# A minibinder for ribosomal protein bS6, residue by residue

The starting design is a 74-residue minibinder that lays its helix across the β-sheet of its target, the bacterial small ribosomal subunit protein bS6. All structures and outcomes here are computed predictions and may not reflect real binding.

Target sequence: MRTYETVLIVNPQIVGDEYTAVIEKFKGVLTDQNAEILKVDEWGTKRLAYPVKKCEQGTYVLINFNAENVVIKEFERRMRLDDAVIKFQTLILENGLEEVAEAEESVEEAEEGATEEKADE

Starting binder: GKVKELKVKYSYEEKEDYVKINFDAYFKYEKDGEYKYLYYSEEMRIKKEKGESLEKVLKRGLRQYIRMALVQIQ

Co-folded model of the target and the binder:
Amino acid sequence: MRTYETVLIVNPQIVGDEYTAVIEKFKGVLTDQNAEILKVDEWGTKRLAYPVKKCEQGTYVLINFNAENVVIKEFERRMRLDDAVIKFQTLILENGLEEVAEAEESVEEAEEGATEEKADE
Amino acid sequence: GKVKELKVKYSYEEKEDYVKINFDAYFKYEKDGEYKYLYYSEEMRIKKEKGESLEKVLKRGLRQYIRMALVQIQ
């Protein structure tokens, strides 16, 4: 049992009840396999840096959940097969923390700041 | 892909219930044995939670922005 974070990008043409159905479908894929959903954050429709599956925008959804490793294989298989999902990525949260920012960025001025940061991973 | 270089610029405006953040970043990453580049600009509105410091809001916004970029370079 580990904590995971999946971000998926939904085709922006999918709106309203159809969009809701996509979200509920993937929540169901997790819960049917005894995963525990911790959080679902809907980040809304955003412009993509480059087209993904010919979409210039995408609707971002974040799901945090606890699951056995075998659940991830099926969850990602289902997302890969669904035309509504144009891209996704799943990461392991080693500490299970929701809001730990690993960013090196800080703001020295409270009202307005511009900071450049270089990272090598 | 694996991120090799990241340059982020941002500005923000603190509001009563949220912080509006304009991110502008350049990502150099490795995929399939080649270096590739992503330039990504986004305006975000990050809701403030009760008692939450501005620093925490900015870090949470940056994390979200980075995740939005990383899923695109996957």

Along the binder's helix, Arg63 and Arg67 form salt bridges with target Glu5, while Gln64, Arg67 and Met68 gather around target Trp43. Binder Val71 sits among target Val7, Ile9, Tyr60, Phe88 and Gln89. Binder Gln72 and the third strand meet the target's Lys46 to Tyr50 stretch, where a strand runs into a loop.

## The first strand and the central helix

The first mutant carries Y10K, replacing a first-strand tyrosine that has no steady target contact. Its predicted interface is likely better than the starting one, so it becomes the best design so far. The pose shifts and Lys10 forms a salt bridge with target Glu109, while binder Leu6, Val8 and Leu62 meet target Ala103, Val107 and Glu104. In this pose, a positive charge plausibly suits the target's glutamate-rich tail.

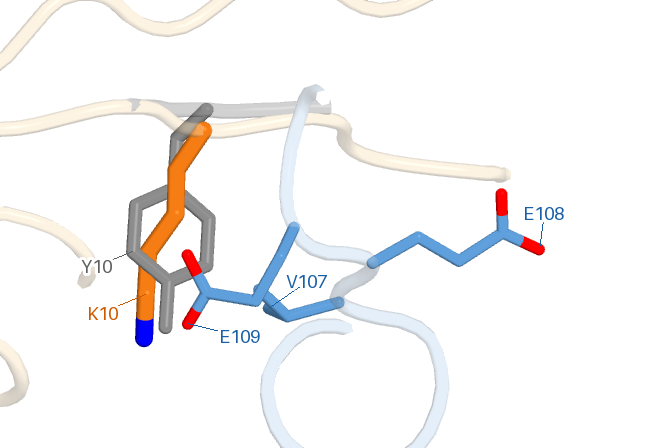
Y10K near target Val107, Glu108 and Glu109, with the old side chain in gray laid onto the new pose, the new one in orange and target residues in blue. Dashes in these pictures mark polar contacts in a single prediction; the text follows the consensus of the predictions, so the two can differ.

Next come E13D and R63E. Binder Glu13 has no lasting partner, whereas Arg63 pairs with target Glu5 and touches Leu97. With both in place, the modelled binder appears to underperform the best design so far. The pose moves, Asp13 only grazes the target's last few residues, and Glu63 holds nothing. Charge repulsion at position 63 is a reasonable suspect, though the two mutations are not separated.

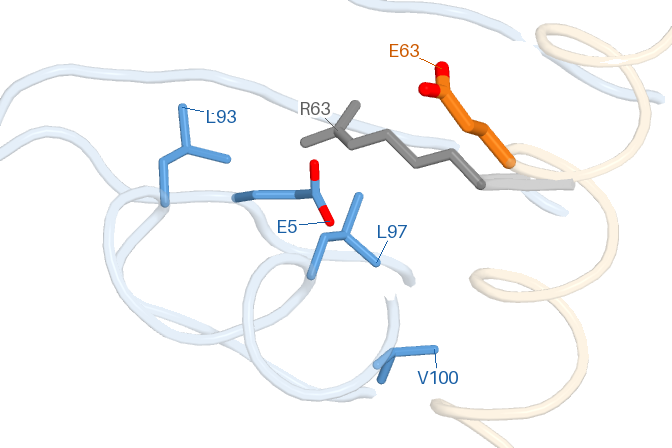
R63E with target Glu5, Leu93, Leu97 and Val100.

Q64I and Q72V replace two glutamines on the helix. Gln64 rests on target Trp43, and Gln72 hydrogen-bonds with target Ala49, Tyr50 and Tyr60. Introducing the pair is expected to lower binding sharply. The mutant cannot be placed reliably, so there are no new contacts to read. Valine cannot make glutamine's side-chain hydrogen bonds, and both replacements are β-branched, which helices tend to disfavor.

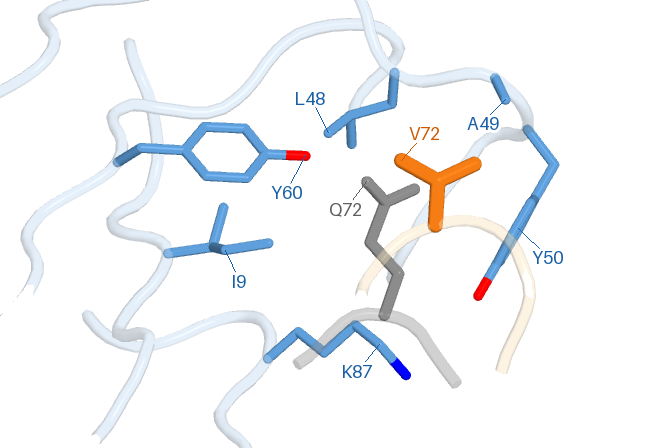
Q72V among target Ile9, Leu48, Ala49, Tyr50, Tyr60 and Lys87.

R63W replaces the arginine paired with target Glu5, and V71F replaces the valine seated against target Val7, Ile9 and Tyr60. This mutant is predicted to be a far weaker binder than the best design so far, and its position on the target is uncertain. Phenylalanine may be too large for the valine's seat, and tryptophan removes a charge; either could be responsible.

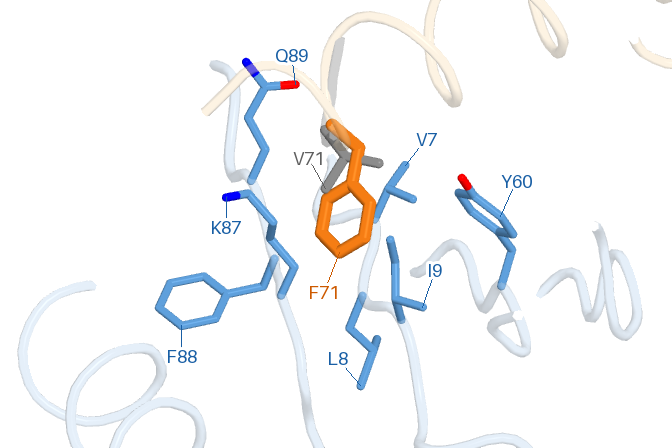
V71F laid onto the earlier pose, with target residues including Val7, Ile9, Tyr60 and Phe88.

Another mutant combines Q64I, beside target Trp43, with L70H, where leucine lies against target Glu99. Per the model, the pair probably lowers affinity. Ile64 still covers target Trp43, but His70 merely brushes target Gln89, and the shifted binder loses contacts with target Val100, Ala103 and Glu104. A looser hold on this tail helix may explain the drop, without singling out either mutation.

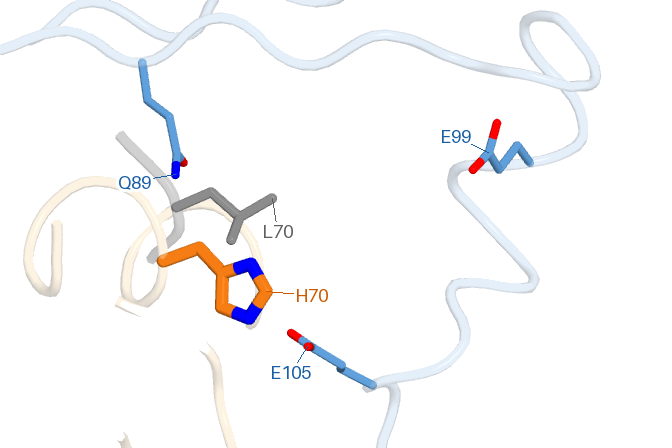
L70H with target Gln89, Glu99 and Glu105.

## The binder's sheet and the target's Lys46 to Tyr50 stretch

K10Y removes the lysine paired with target Glu109, while Y40K replaces a tyrosine resting on target Ala49. The predicted interface is likely worse than that of the best design so far. In a shifted pose, Tyr10 makes a backbone hydrogen bond with target Thr115, and Lys40 hardly reaches target Arg47. Packing on target Val100, Ala103 and Val107 disappears, and new contacts from binder Gln72 and Gln74 apparently do not compensate.

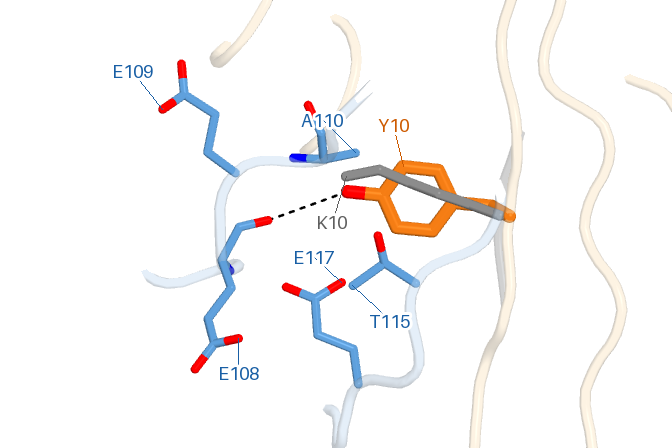
K10Y, with the old binder laid onto the new pose, near target Glu108, Glu109, Ala110 and Thr115.

E42Q neutralizes a glutamate that lies against target Lys46. With it in place, the modelled binder appears to outbind the best design so far, and E42Q is carried forward. Gln42 keeps that contact and adds a hydrogen bond to the backbone of target Arg47, probably because an amide can donate a hydrogen where a carboxylate cannot. Elsewhere, binder Ser11 meets target Glu112, and binder Arg63 switches from target Glu5 to Glu104.

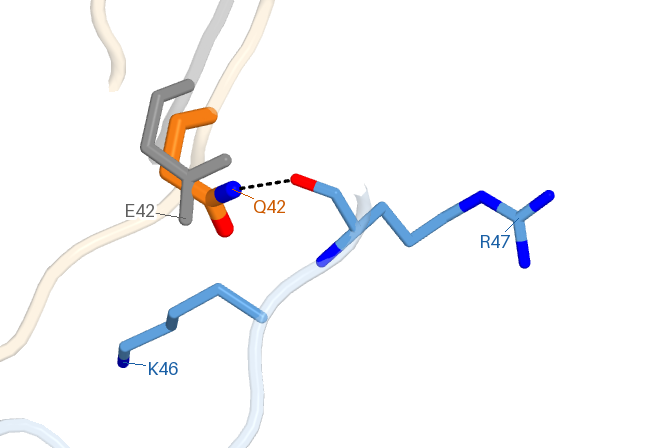
E42Q beside target Lys46 and Arg47.

One position along, E43W replaces a binder glutamate that only skims target Lys46. Introducing it is expected to leave binding about the same, and it is not kept. The tryptophan skims the same lysine, which suggests that a large ring adds little where it has no surface to cover.

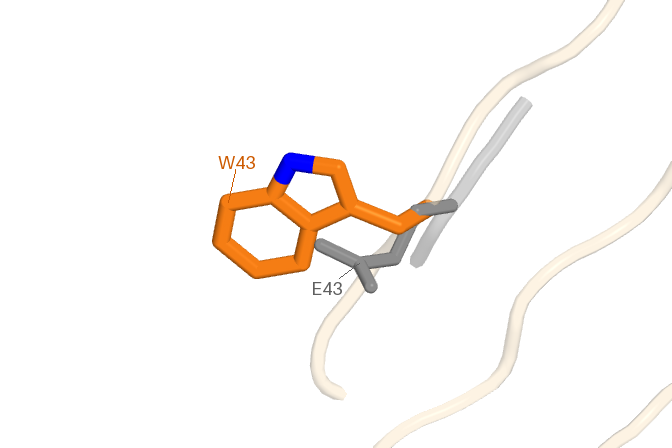
E43W, with no target residue close enough to be drawn.

## The helix between target Trp43 and the tail

R63M alone replaces the arginine that now pairs with target Glu104 and touches Val100. The mutant is a weaker predicted binder than the best design so far. Met63 lies against target Ala103 and Glu104, but the pose shifts and several first-strand contacts vanish. Methionine is long and flexible like arginine, so the missing charge is the likely cause.

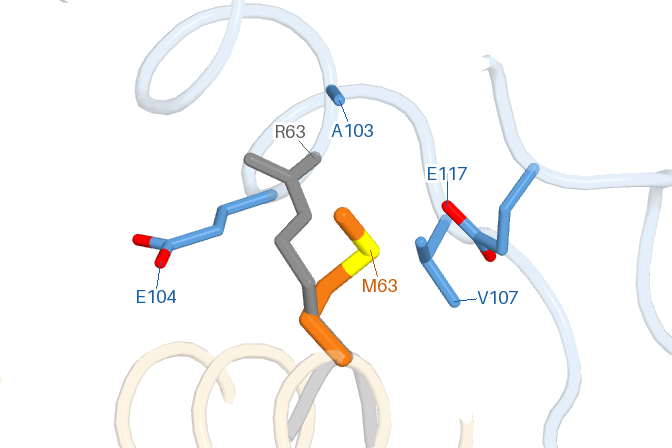
R63M, with the old binder laid onto the new pose, near target Ala103, Glu104 and Val107.

L62V and Q64G shorten two side chains: Leu62 touches target Glu104 and Val107, and Gln64 touches target Trp43. According to the model, they probably cut affinity by a large margin. Val62 retains only target Glu104, and Gly64 scarcely meets the tryptophan. Lost packing at either site could contribute, as could glycine's tendency to destabilize helices.

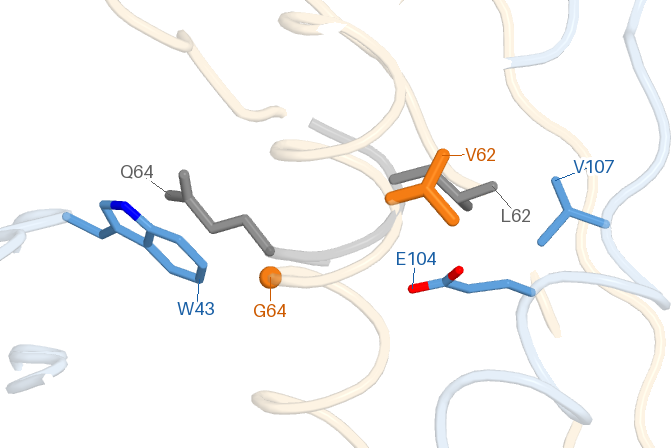
L62V and Q64G with target Trp43, Glu104 and Val107.

## Around the tail and across the target's sheet

Y12F removes the hydroxyl from a tyrosine that contacts target Ala114. The predicted interface is likely on a par with that of the best design so far, which stays unchanged. Phe12 has no steady partner, and binder Ser11 leaves target Glu112, so these outlying contacts seem to contribute little.

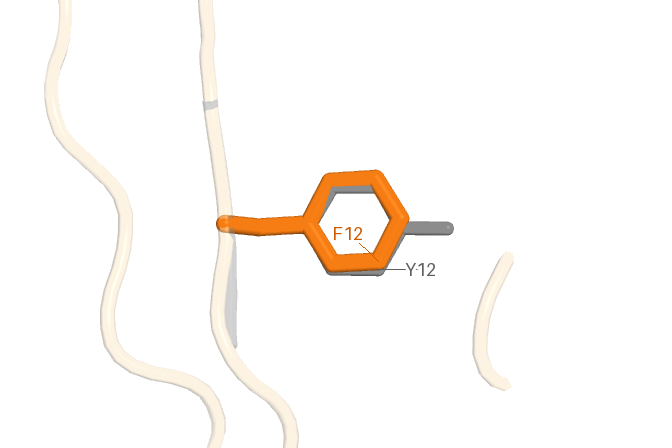
Y12F, with the old binder laid onto the new pose and no target residue near enough to draw.

E55Q changes a helix glutamate with no regular target contact. With it in place, the modelled binder appears to match the best design so far, and the mutation is not adopted. Gln55 also finds no partner. The pose shifts and contacts with target Val107 and Glu112 lapse, but the contacts do not explain why this costs nothing.

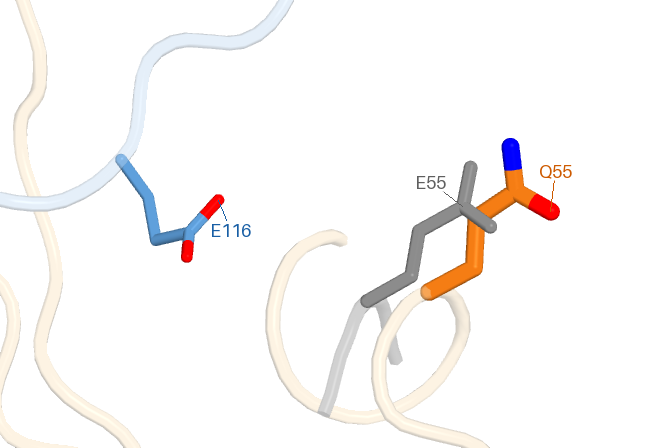
E55Q with target Glu116.

M68R replaces the methionine lodged among target Trp43, Lys46 and Tyr60. Introducing it is expected to lower binding greatly, and no dependable arrangement of the complex emerges. Methionine fits well against aromatic rings, whereas arginine would probably have to bury a bulkier, charged group next to the target's positive lysine.

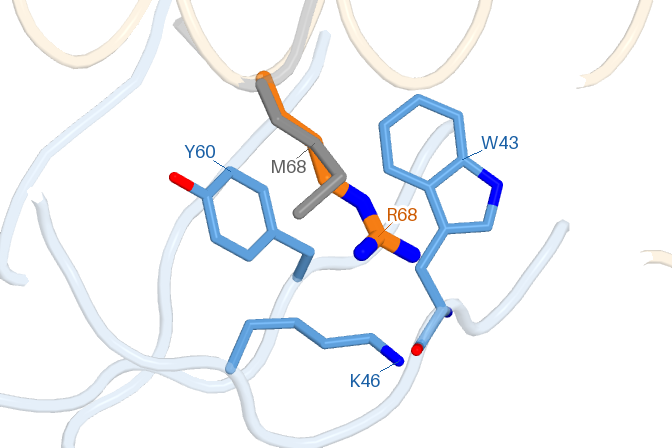
M68R laid onto the earlier pose, among target Trp43, Lys46 and Tyr60.

## The first and third strands

L6M comes together with K10Y. Binder Leu6 touches target Ala103 and hydrogen-bonds through its backbone to Ser106, while binder Lys10 by now only grazes target Ala110 and Glu112. The mutant is predicted to be an equally effective binder and is not kept. Met6 retains target Ala103, and Tyr10 brushes target Gly113. The lysine may be dispensable here because its salt bridge is already absent.

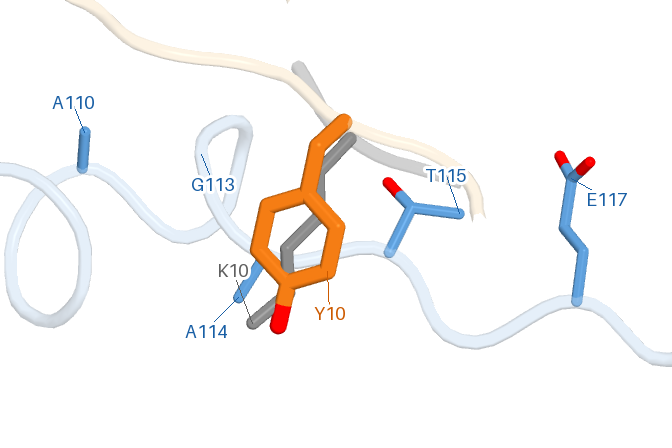
K10Y near target Ala110, Gly113, Ala114 and Thr115.

Y40R is paired with Q74F. Binder Tyr40 hydrogen-bonds to the backbone of target Arg47 and covers Leu48 and Ala49; binder Gln74 contacts target Lys87 and Gln89. Per the model, the pair probably lowers affinity steeply. The pose shifts, and both new residues make only glancing contact. Like lysine before it, arginine at position 40 may sit poorly near target Lys46 and Arg47, though neither is tested alone.

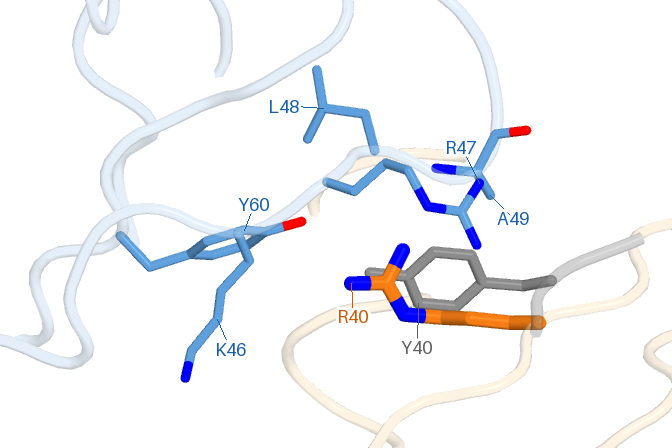
Y40R with target Lys46, Arg47, Leu48, Ala49 and Tyr60.

L6A and V8I alter first-strand neighbors, Leu6 against target Ala103 and Val8 against target Val107. The predicted interface is likely better than that of the best design so far, and both are carried forward. Ala6 keeps the leucine's contacts, while Ile8 spans target Ala103 and Val107 and forms backbone hydrogen bonds with Ser106 and Glu108. Binder Lys10 extends this backbone pairing to target Glu108 and Ala110. Together, the smaller and larger side chains may let the tail lie along the binder's sheet as an extra strand.

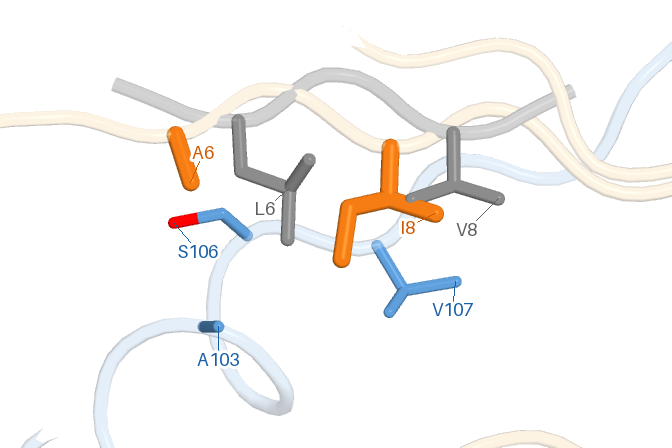
L6A and V8I with target Ala103, Ser106 and Val107.

## The flanks of the helix

Y39F changes a tyrosine that hardly meets target Ala49, and I66W an isoleucine nestled against target Val100, Ala103 and Glu104. With both in place, the modelled binder appears to fall short of the best design so far. Phe39 remains peripheral, while Trp66 lands on target Val107 in a shifted pose, and binder Val3 and Ala6 lose contacts with the tail helix. The bulky ring may displace that helix, although its effect is not isolated.

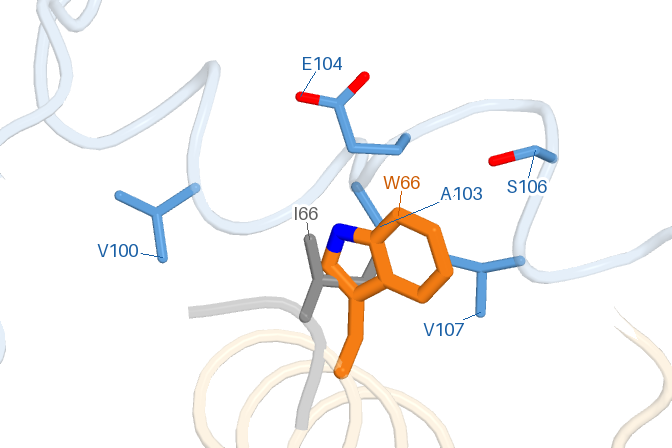
I66W with target Val100, Ala103, Glu104, Ser106 and Val107.

Q64R replaces the glutamine lying on target Trp43. Introducing it is expected to leave binding essentially intact, and it is not adopted. Arg64 keeps that packing and adds a salt bridge with target Asp41. The bridge may only repay the cost of taking two charges partly out of water.

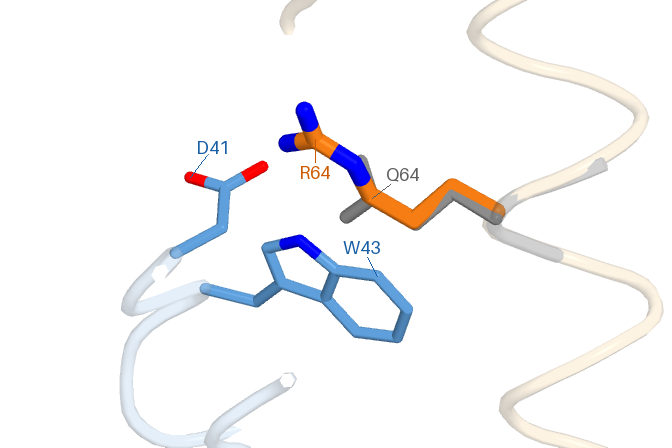
Q64R beside target Asp41 and Trp43.

## The whole interface

The best design overall carries L6A, V8I, Y10K and E42Q. It is predicted to bind far better than the starting design, with a confidently modelled interface.

Final binder: GKVKEAKIKKSYEEKEDYVKINFDAYFKYEKDGEYKYLYYSQEMRIKKEKGESLEKVLKRGLRQYIRMALVQIQ

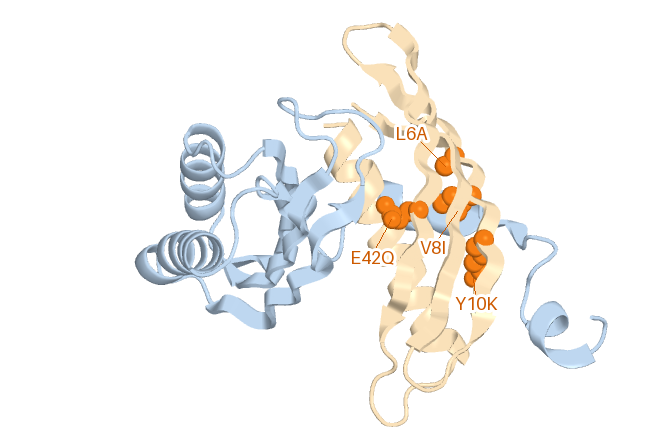
The final complex, with the target in pale blue, the binder in pale orange and the side chains that differ from the start as orange spheres.

On the target's sheet, the predictions favor a closely fitting helix. Binder position 68 suits a flexible nonpolar residue such as methionine between target Trp43 and Tyr60. Binder Arg67, never mutated, pairs with target Glu5, and binder position 64 accepts glutamine or arginine against target Trp43. Paired mutations suggest, less firmly, keeping the binder's compact Val71 and hydrogen-bonding Gln72. Beside target Arg47, the favored binder residues are neutral hydrogen-bond donors, Tyr40 and Gln42.

Along the acidic tail, the predictions favor a positive charge at binder position 63, and at position 10 when it can reach target Glu109. They also favor aliphatic packing from binder Leu62 and Ile66, and the combination of Ala6 and Ile8 on a strand that pairs with the target's backbone.

They argue most directly against arginine at binder position 68 and against losing the charge at 63. Mutants with bulky rings at 66 or 71, a positive charge at 40, or shortened side chains at 62 and 64 also fare poorly, though each carries two mutations. Changes at the fringe, at binder positions 12, 43 and 55, bring no predicted gain.